# Side-chain swaps in a minibinder against a Magnaporthales hypersensitive response-inducing protein

The starting design is a helical, 93-residue minibinder that lays its second and third helices against the target, a hypersensitive response-inducing protein from Magnaporthales.

Target sequence: MQFLSALLLAGSASAASLQARQYPLLYVSNFTAACIPHSVRCTYSFGLDSQPSLGWKPTACNITLNGPDRLPNVTQAACERTFHFDVNTTAADAGLDLTVWQWPNSRTYQNYCHHIPGDQLIIEDHGAVQTQRYIGPTDFQVTVADCHNS

Starting binder: GESIFDFLMDRLDDLLEDFDAEIAEKVKEALKELAERYEAASDEDDDDENEERRQQYMFQIMILLDEMGEYAKEIGPESEEAFKEFFRAFRNQ

Computed backbone of the complex, before any changes:
Amino acid sequence: MQFLSALLLAGSASAASLQARQYPLLYVSNFTAACIPHSVRCTYSFGLDSQPSLGWKPTACNITLNGPDRLPNVTQAACERTFHFDVNTTAADAGLDLTVWQWPNSRTYQNYCHHIPGDQLIIEDHGAVQTQRYIGPTDFQVTVADCHNS
Amino acid sequence: GESIFDFLMDRLDDLLEDFDAEIAEKVKEALKELAERYEAASDEDDDDENEERRQQYMFQIMILLDEMGEYAKEIGPESEEAFKEFFRAFRNQ
Repeated sequence: MQFLSALLLAGSASAASLQARQYPLLYVSNFTAACIPHSVRCTYSFGLDSQPSLGWKPTACNITLNGPDRLPNVTQAACERTFHFDVNTTAADAGLDLTVWQWPNSRTYQNYCHHIPGDQLIIEDHGAVQTQRYIGPTDFQVTVADCHNS
Repeated sequence: GESIFDFLMDRLDDLLEDFDAEIAEKVKEALKELAERYEAASDEDDDDENEERRQQYMFQIMILLDEMGEYAKEIGPESEEAFKEFFRAFRNQ
């Protein structure tokens, strides 16, 4: 019993230490990513907030661009309020790396990152075509610490 | 000069006057926490990790203040003007 309590306290200390390094974060909401069936186009769409559940409209980020059928890389897509995002496919797990920043950019640790593992991307059968779509959590965090894992 | 915590807390009630009450409460709590962390980091030894953490808290404060200013535009011109005056004063801090 006491050993389990000690492990929980040690876990809490580790979480606090990670939070101190990763504290600057943004919240992504309503994240969607899909290639459009029978089209050359794919879409990314999500909202950004500095705090969840504040009750105002999130900063909108979205782009529609050429795939076809597989989610493409995105370079410096514009969001509202001078935010921007990149999406880069990852060879190791066939996933996606999302990077978000507001002007000014990463030189001041303004980049916020999140890795989408490949098992959160599926290929859907639409008959004549098969298209990639995101099926993971629609709400997640982007953090400065995660940028070093890209 | 006035600390960032005192600067924000002294002016926040006026800035939030026309906000929805639930939103105002959440924003005030978030800004208070961020300002406390900023001041705590400022009181510690001046090493690179502490300076980096302090700058990160300040950027987070500025992102939240900017979100509040965008919300103020939807409320109306008086709220929007209050934020313009606040940002002007904050830059001169």

Helix 2 runs past the target's Tyr23, Gln51, Leu54 and Trp56, while helix 3 reaches the strand residues Leu25, Leu26 and Phe83. All structures and outcomes here are model predictions, and experiments might show otherwise. Swaps are always in the binder, and the contact partners named belong to the target. Each round is compared with the parent sequence, the best design so far.

## Round 1: Arg37Leu + Tyr57Trp

Arg37 and Tyr57 both rest against the target's Tyr23. Set against the parent sequence, the variant is superior in predicted binding and replaces it. Leu37 only grazes Gln22, but Trp57 spreads across Gln22, Tyr23 and Pro24. The broader ring probably covers this loop better, although the swaps are not tested separately.

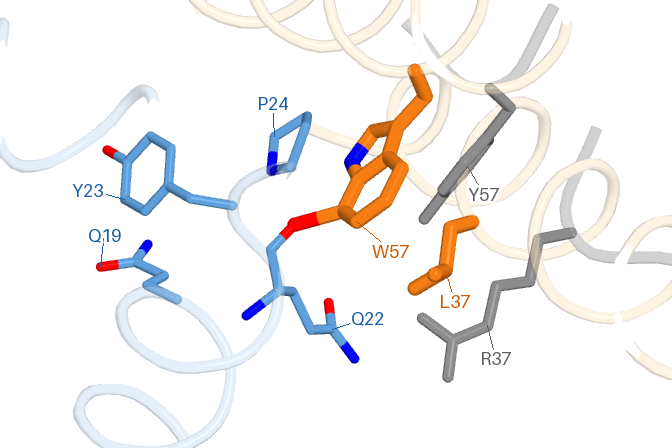
Tyr57Trp and Arg37Leu beside the target's Gln22, Tyr23 and Pro24, with old side chains gray, new ones orange and target residues blue. Dashes in these pictures mark polar contacts in a single prediction; the discussion ignores those that don't recur across predictions.

## Round 2: Val27Leu + Phe59Met + Glu67Lys

Val27 touches the target's Leu54 and Trp56, Phe59 touches Pro104 and Gln110, and Glu67 hydrogen-bonds to Ser50 despite lying near the acidic Asp49. The variant loses predicted affinity and is dropped. Leu27 keeps both partners, Met59 retains only Gln110, and Lys67 trades Ser50 for the backbone of Lys57. Removing the like charge may not compensate for the lost Ser50 bonds.

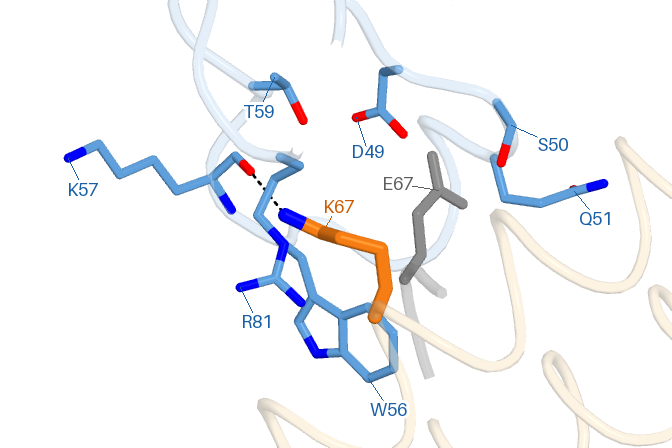
Glu67Lys with the target's Asp49, Ser50, Trp56 and Lys57.

## Round 3: Leu34Tyr + Ala40Glu + Arg53Leu + Met68Ile

Leu34 and Ala40 have no steady partners, Arg53 hydrogen-bonds to the target's Tyr23, and Met68 leans on Trp56. Predicted affinity is gained, and all four swaps carry forward. Tyr34 hydrogen-bonds to Gln51 and the Ser50 backbone, Leu53 lies against Arg21 and Tyr23, Ile68 keeps Trp56, and Glu40 stays free. The binder's Asn50 also bonds to Arg21. The new bonds may help, as may removing a positive charge near Arg21.

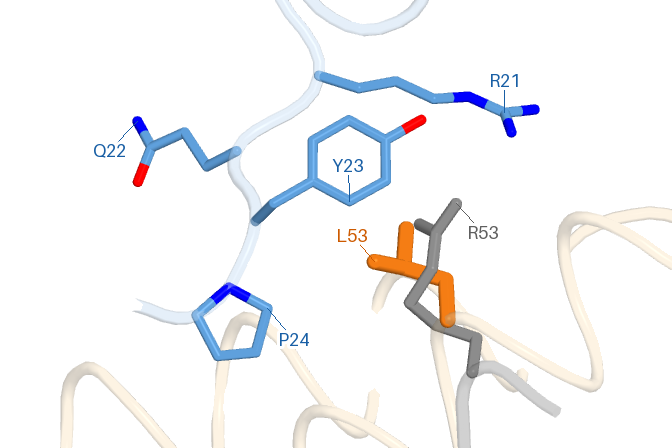
Arg53Leu beside the target's Arg21 and Tyr23.

## Round 4: Gln55Met + Phe59Tyr + Glu70Asp

Gln55 has no steady partner, Phe59 meets the target's Tyr109 and Gln110, and Glu70 touches Arg81. Modelled binding is indistinguishable from that of the parent sequence, which stays. Met55 remains free, Tyr59 bonds to the Gln102 backbone, and Asp70 forms a salt bridge with Arg81. Such polar contacts may only repay the cost of displacing water.

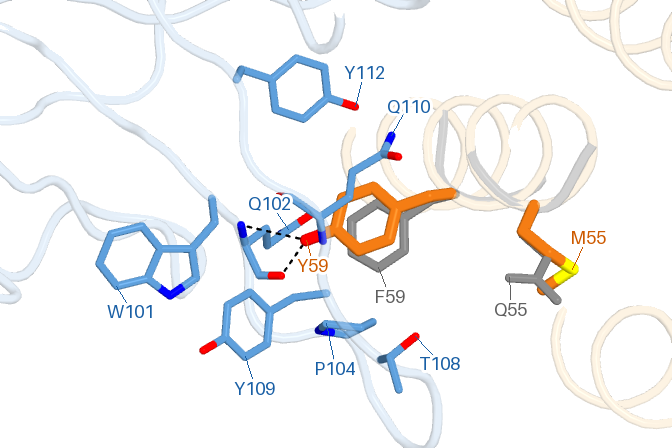
Phe59Tyr and Gln55Met near the target's Gln102, Tyr109 and Gln110.

## Round 5: Phe59Gly + Leu64Phe + Asp66Gly

Phe59 sits on the target's Tyr109 and Gln110, Leu64 skims Ser50, Gln51 and Leu54, and Asp66 pairs with Arg81 and Gln102. The variant gains predicted affinity and becomes the parent sequence. Phe64 settles onto Gln51 and Leu54, while both glycines nearly lose touch with the target. The larger ring plausibly fills spare room, or the glycines may ease the helix's fit.

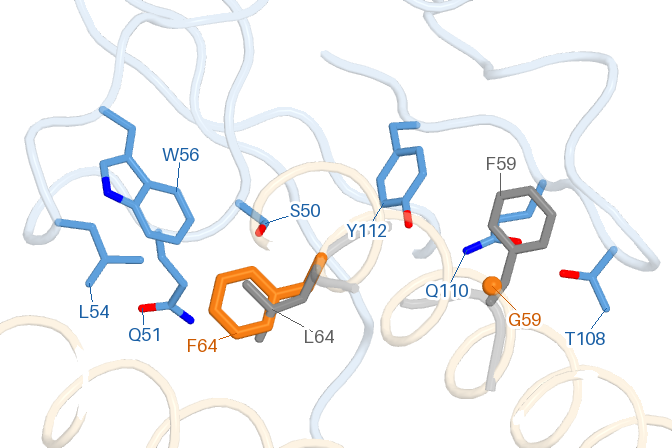
Phe59Gly and Leu64Phe with the target's Gln51, Leu54, Thr108 and Gln110.

## Round 6: Arg54Ala + Met62Phe

Arg54 makes no lasting contact, and Met62 brushes the target's Asn105 and Ser106. Predicted affinity is neither gained nor lost, so neither swap is kept. Ala54 stays free, while Phe62 lies on Ser106 and Arg107, a polar loop that probably offers a ring little burial.

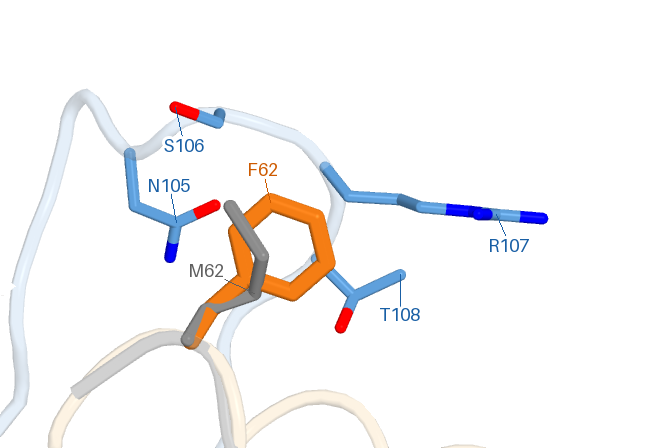
Met62Phe beside the target's Ser106 and Arg107.

## Round 7: Ile23Gln + Glu39Asp + Tyr71Lys

Ile23 and Tyr71 both touch the target's Trp56, while Glu39 has no partner. Computed binding matches that of the parent sequence, which is retained. Gln23 hydrogen-bonds to Trp56 and the Leu54 backbone, and Asp39 stays free. Lys71 still touches Trp56, its long aliphatic stem perhaps standing in for the ring.

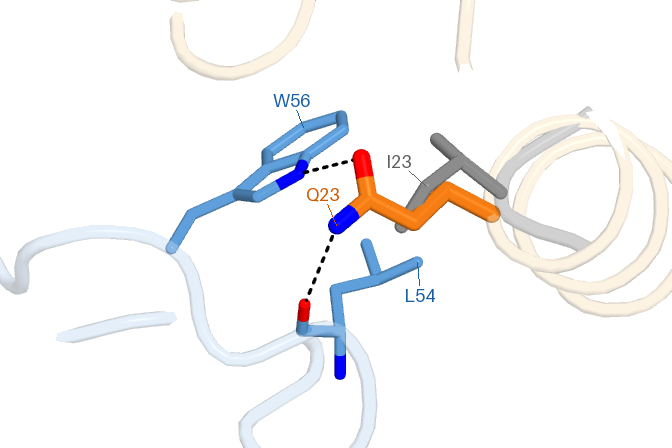
Ile23Gln with the target's Leu54 and Trp56.

## Round 8: Ala41His + Gln55Glu + Tyr71Lys

Ala41 is out of contact, Gln55 grazes the target's Thr108 and Gln110, and Tyr71 rests on Trp56. The variant keeps its predicted affinity and is not adopted. Each new residue repeats its predecessor's contact pattern, which likely explains the tie.

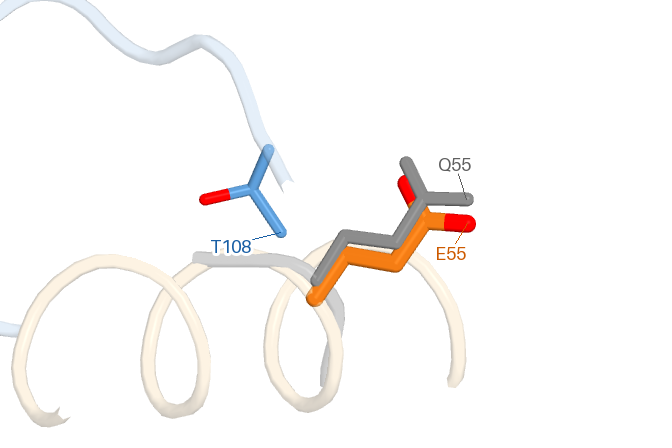
Gln55Glu near the target's Thr108.

## Round 9: Glu33Asp + Glu49Lys + Gln60Asn + Ile63Lys

Glu33 and Glu49 lightly touch the target's Gln22 and Arg21, respectively. Gln60 hydrogen-bonds to Tyr112 and the Leu25 backbone, and Ile63 nestles against Leu26, Phe83 and Tyr112. A great deal of predicted affinity is lost, and the variant is discarded. The binder adopts a different pose, with no new residue in steady contact. Likely causes are a charge aimed at a hydrophobic patch and an amide too short for the former bonds.

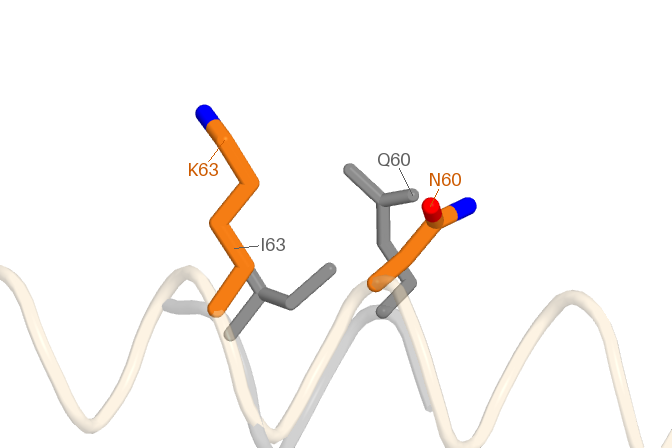
Ile63Lys and Gln60Asn, with the old binder laid onto the new pose and no target residue close enough to draw.

## Round 10: Asp6Glu + Met62Phe

Asp6, in helix 1, has no partner, and Met62 skims the target's Asn105 and Ser106. Predicted binding is level with the parent sequence, which stands. Glu6 remains free and Phe62 again meets Ser106 and Arg107, reinforcing the impression that bulk adds little here.

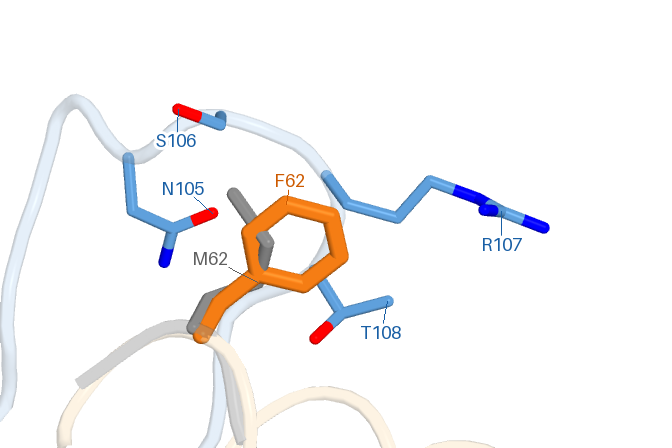
Met62Phe against the target's loop from Asn105 to Thr108.

## Round 11: Ile23Gln + Asp45Ala + Tyr71Lys

Ile23 and Tyr71 contact the target's Trp56, while the loop residue Asp45 has no partner. The variant holds its modelled affinity and is not carried forward. Gln23 and Lys71 behave as in round 7, and Ala45 stays free. The binder's Glu44 loses its salt bridge to Arg21, which therefore seems dispensable.

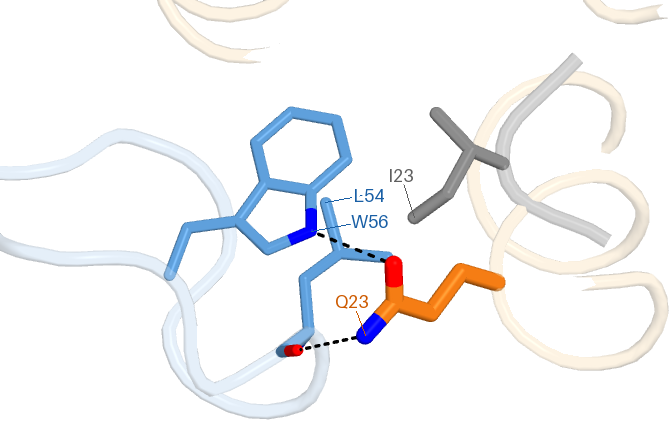
Ile23Gln next to the target's Leu54 and Trp56.

## Round 12: Tyr71Lys + Glu81Lys

Tyr71 lies on the target's Trp56, and Glu81, in helix 4, has no steady contact. Predicted affinity neither rises nor falls, leaving the parent sequence in place. Lys81 is free and Lys71 keeps Trp56. The binder's Phe19 joins that contact, as in each Tyr71Lys variant so far, and may compensate for the missing ring.

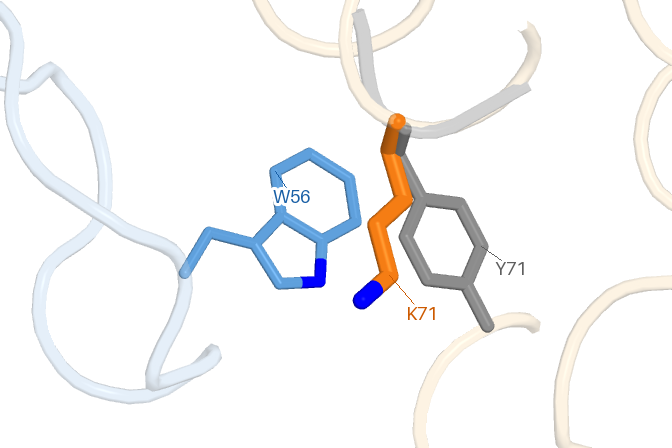
Tyr71Lys beside the target's Trp56.

## Round 13: Tyr34Gln + Gln55Thr + Met62Asn

Tyr34 hydrogen-bonds to the target's Gln51, while Gln55 and Met62 graze the loop spanning Asn105 to Gln110. Computed binding is indistinguishable from the parent sequence's, and the swaps are dropped. Gln34 loses the bond, Thr55 meets Thr108, and Asn62 bonds to Asn105 and Ser106. These changes may cancel, or each may matter little.

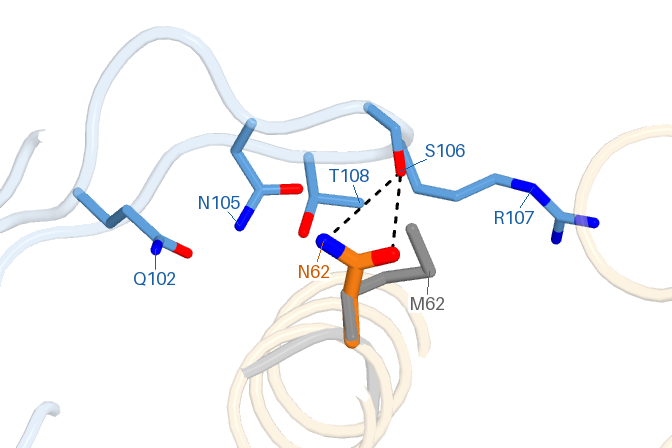
Met62Asn with the target's Asn105 and Ser106.

## Round 14: Lys26Leu + Val27Glu + Ile68Gln

Lys26 bonds to the target's Ser53 backbone and touches Leu54, Val27 contacts Leu54 and Trp56, and Ile68 meets Trp56. The variant loses much of its predicted affinity and is rejected. No reliable pose emerges, so its contacts cannot be read. Placing a charge and an amide against the hydrophobic Leu54–Trp56 surface is a plausible cause.

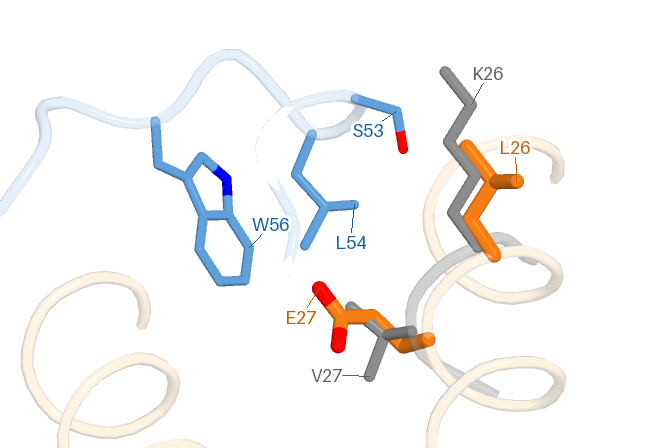
Val27Glu and Lys26Leu, laid onto the earlier design's pose, near the target's Ser53, Leu54 and Trp56.

## Round 15: Lys26Gln + Leu53His + Met58Thr

Lys26 engages the target's Ser53 and Leu54, Leu53 covers Arg21 and Tyr23, and Met58 brushes Thr108. Predicted affinity is neither gained nor lost, so the parent sequence remains. Gln26 keeps both partners, His53 gives up Tyr23 but hydrogen-bonds to Arg21, and Thr58 rests on Thr108. These positions apparently tolerate polar replacements.

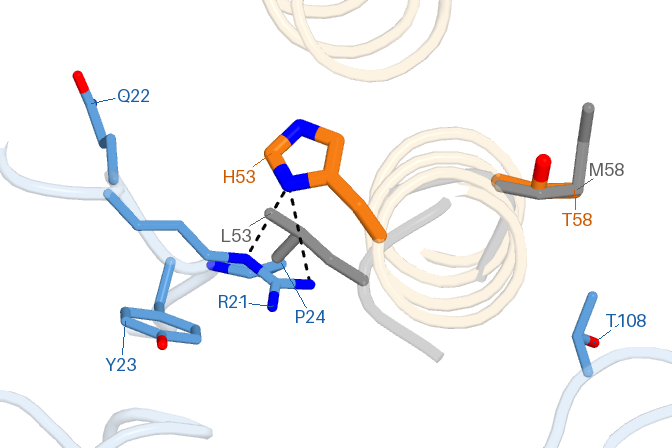
Leu53His and Met58Thr with the target's Arg21, Tyr23 and Thr108.

## Round 16: Glu49Arg + Gly59Gln + Ile63Ser

Glu49 skims the target's Arg21, Gly59 lies near Thr108 and Gln110, and Ile63 contacts Leu26, Phe83 and Tyr112. Against the parent sequence, predicted binding is inferior, and the variant is set aside. Arg49 brings a like charge to Arg21, and Gln59 bonds to the Gln110 backbone. Ser63 makes a backbone bond to Arg81 but abandons the hydrophobic patch. As in round 9, both the lost isoleucine and the positive charge at position 49 are suspects.

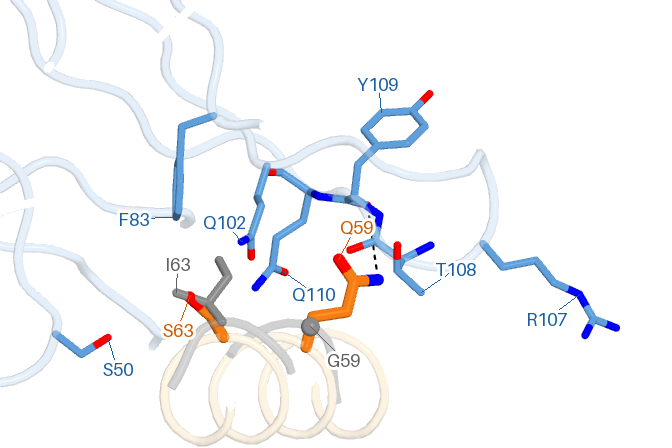
Ile63Ser and Gly59Gln with the target's Phe83, Tyr109 and Gln110.

## Round 17: Ile23Arg + Lys26Asn + Asn50Asp + Trp57Ile

Ile23 touches the target's Trp56, Lys26 bonds to Ser53, Asn50 bonds to Arg21, and Trp57 spans Gln22 to Pro24. The variant loses predicted affinity and is not kept. Arg23 trades Trp56 for the Leu54 backbone, Asn26 retains only Leu54, Asp50 detaches, and Ile57 merely grazes Pro24. Uncovering that loop probably contributes, consistent with round 1.

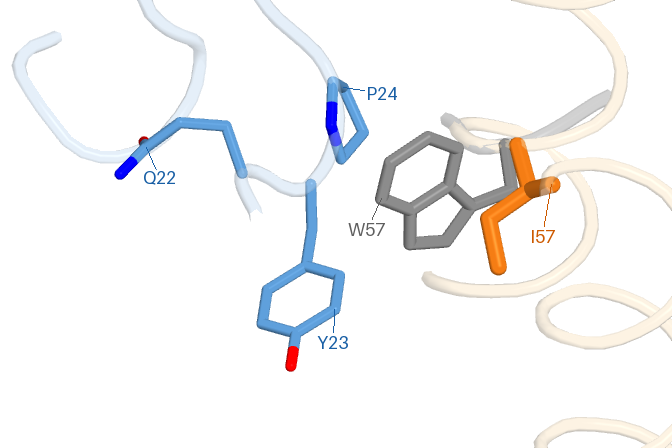
Trp57Ile beside the target's Gln22, Tyr23 and Pro24.

## The best design and the target's preferences

The best design comes from round 5 and includes the swaps of rounds 1 and 3. It is predicted to bind far better than the start, with a confidently modelled interface.

Final binder: GESIFDFLMDRLDDLLEDFDAEIAEKVKEALKEYAELYEEASDEDDDDENEELRQQWMGQIMIFLGEIGEYAKEIGPESEEAFKEFFRAFRNQ

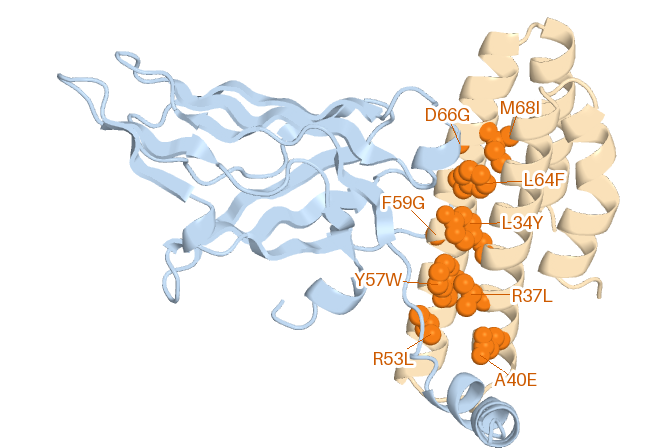
The final complex, with the target pale blue, the binder pale orange and side chains that differ from the start as orange spheres.

Because swaps came in groups, individual roles remain inferences. The predictions favor a large aromatic at binder position 57 over the target's Gln22–Pro24 loop, and a hydrophobic residue at 63 against Leu26, Phe83 and Tyr112. They also favor nonpolar side chains at 27, 64 and 68 around the target's Leu54 and Trp56. The binder's Gln60 and Glu67 supply hydrogen bonds that appear worth preserving, to Leu25 and Tyr112 and to Ser50, respectively.

Binder positions 55, 62 and 71 tolerate the changes tried, and 59 and 66 can be as small as glycine. The predictions argue against charged or small polar residues on the hydrophobic patches, shortening the binder's Gln60 or Trp57, and placing positive charge beside the target's Arg21.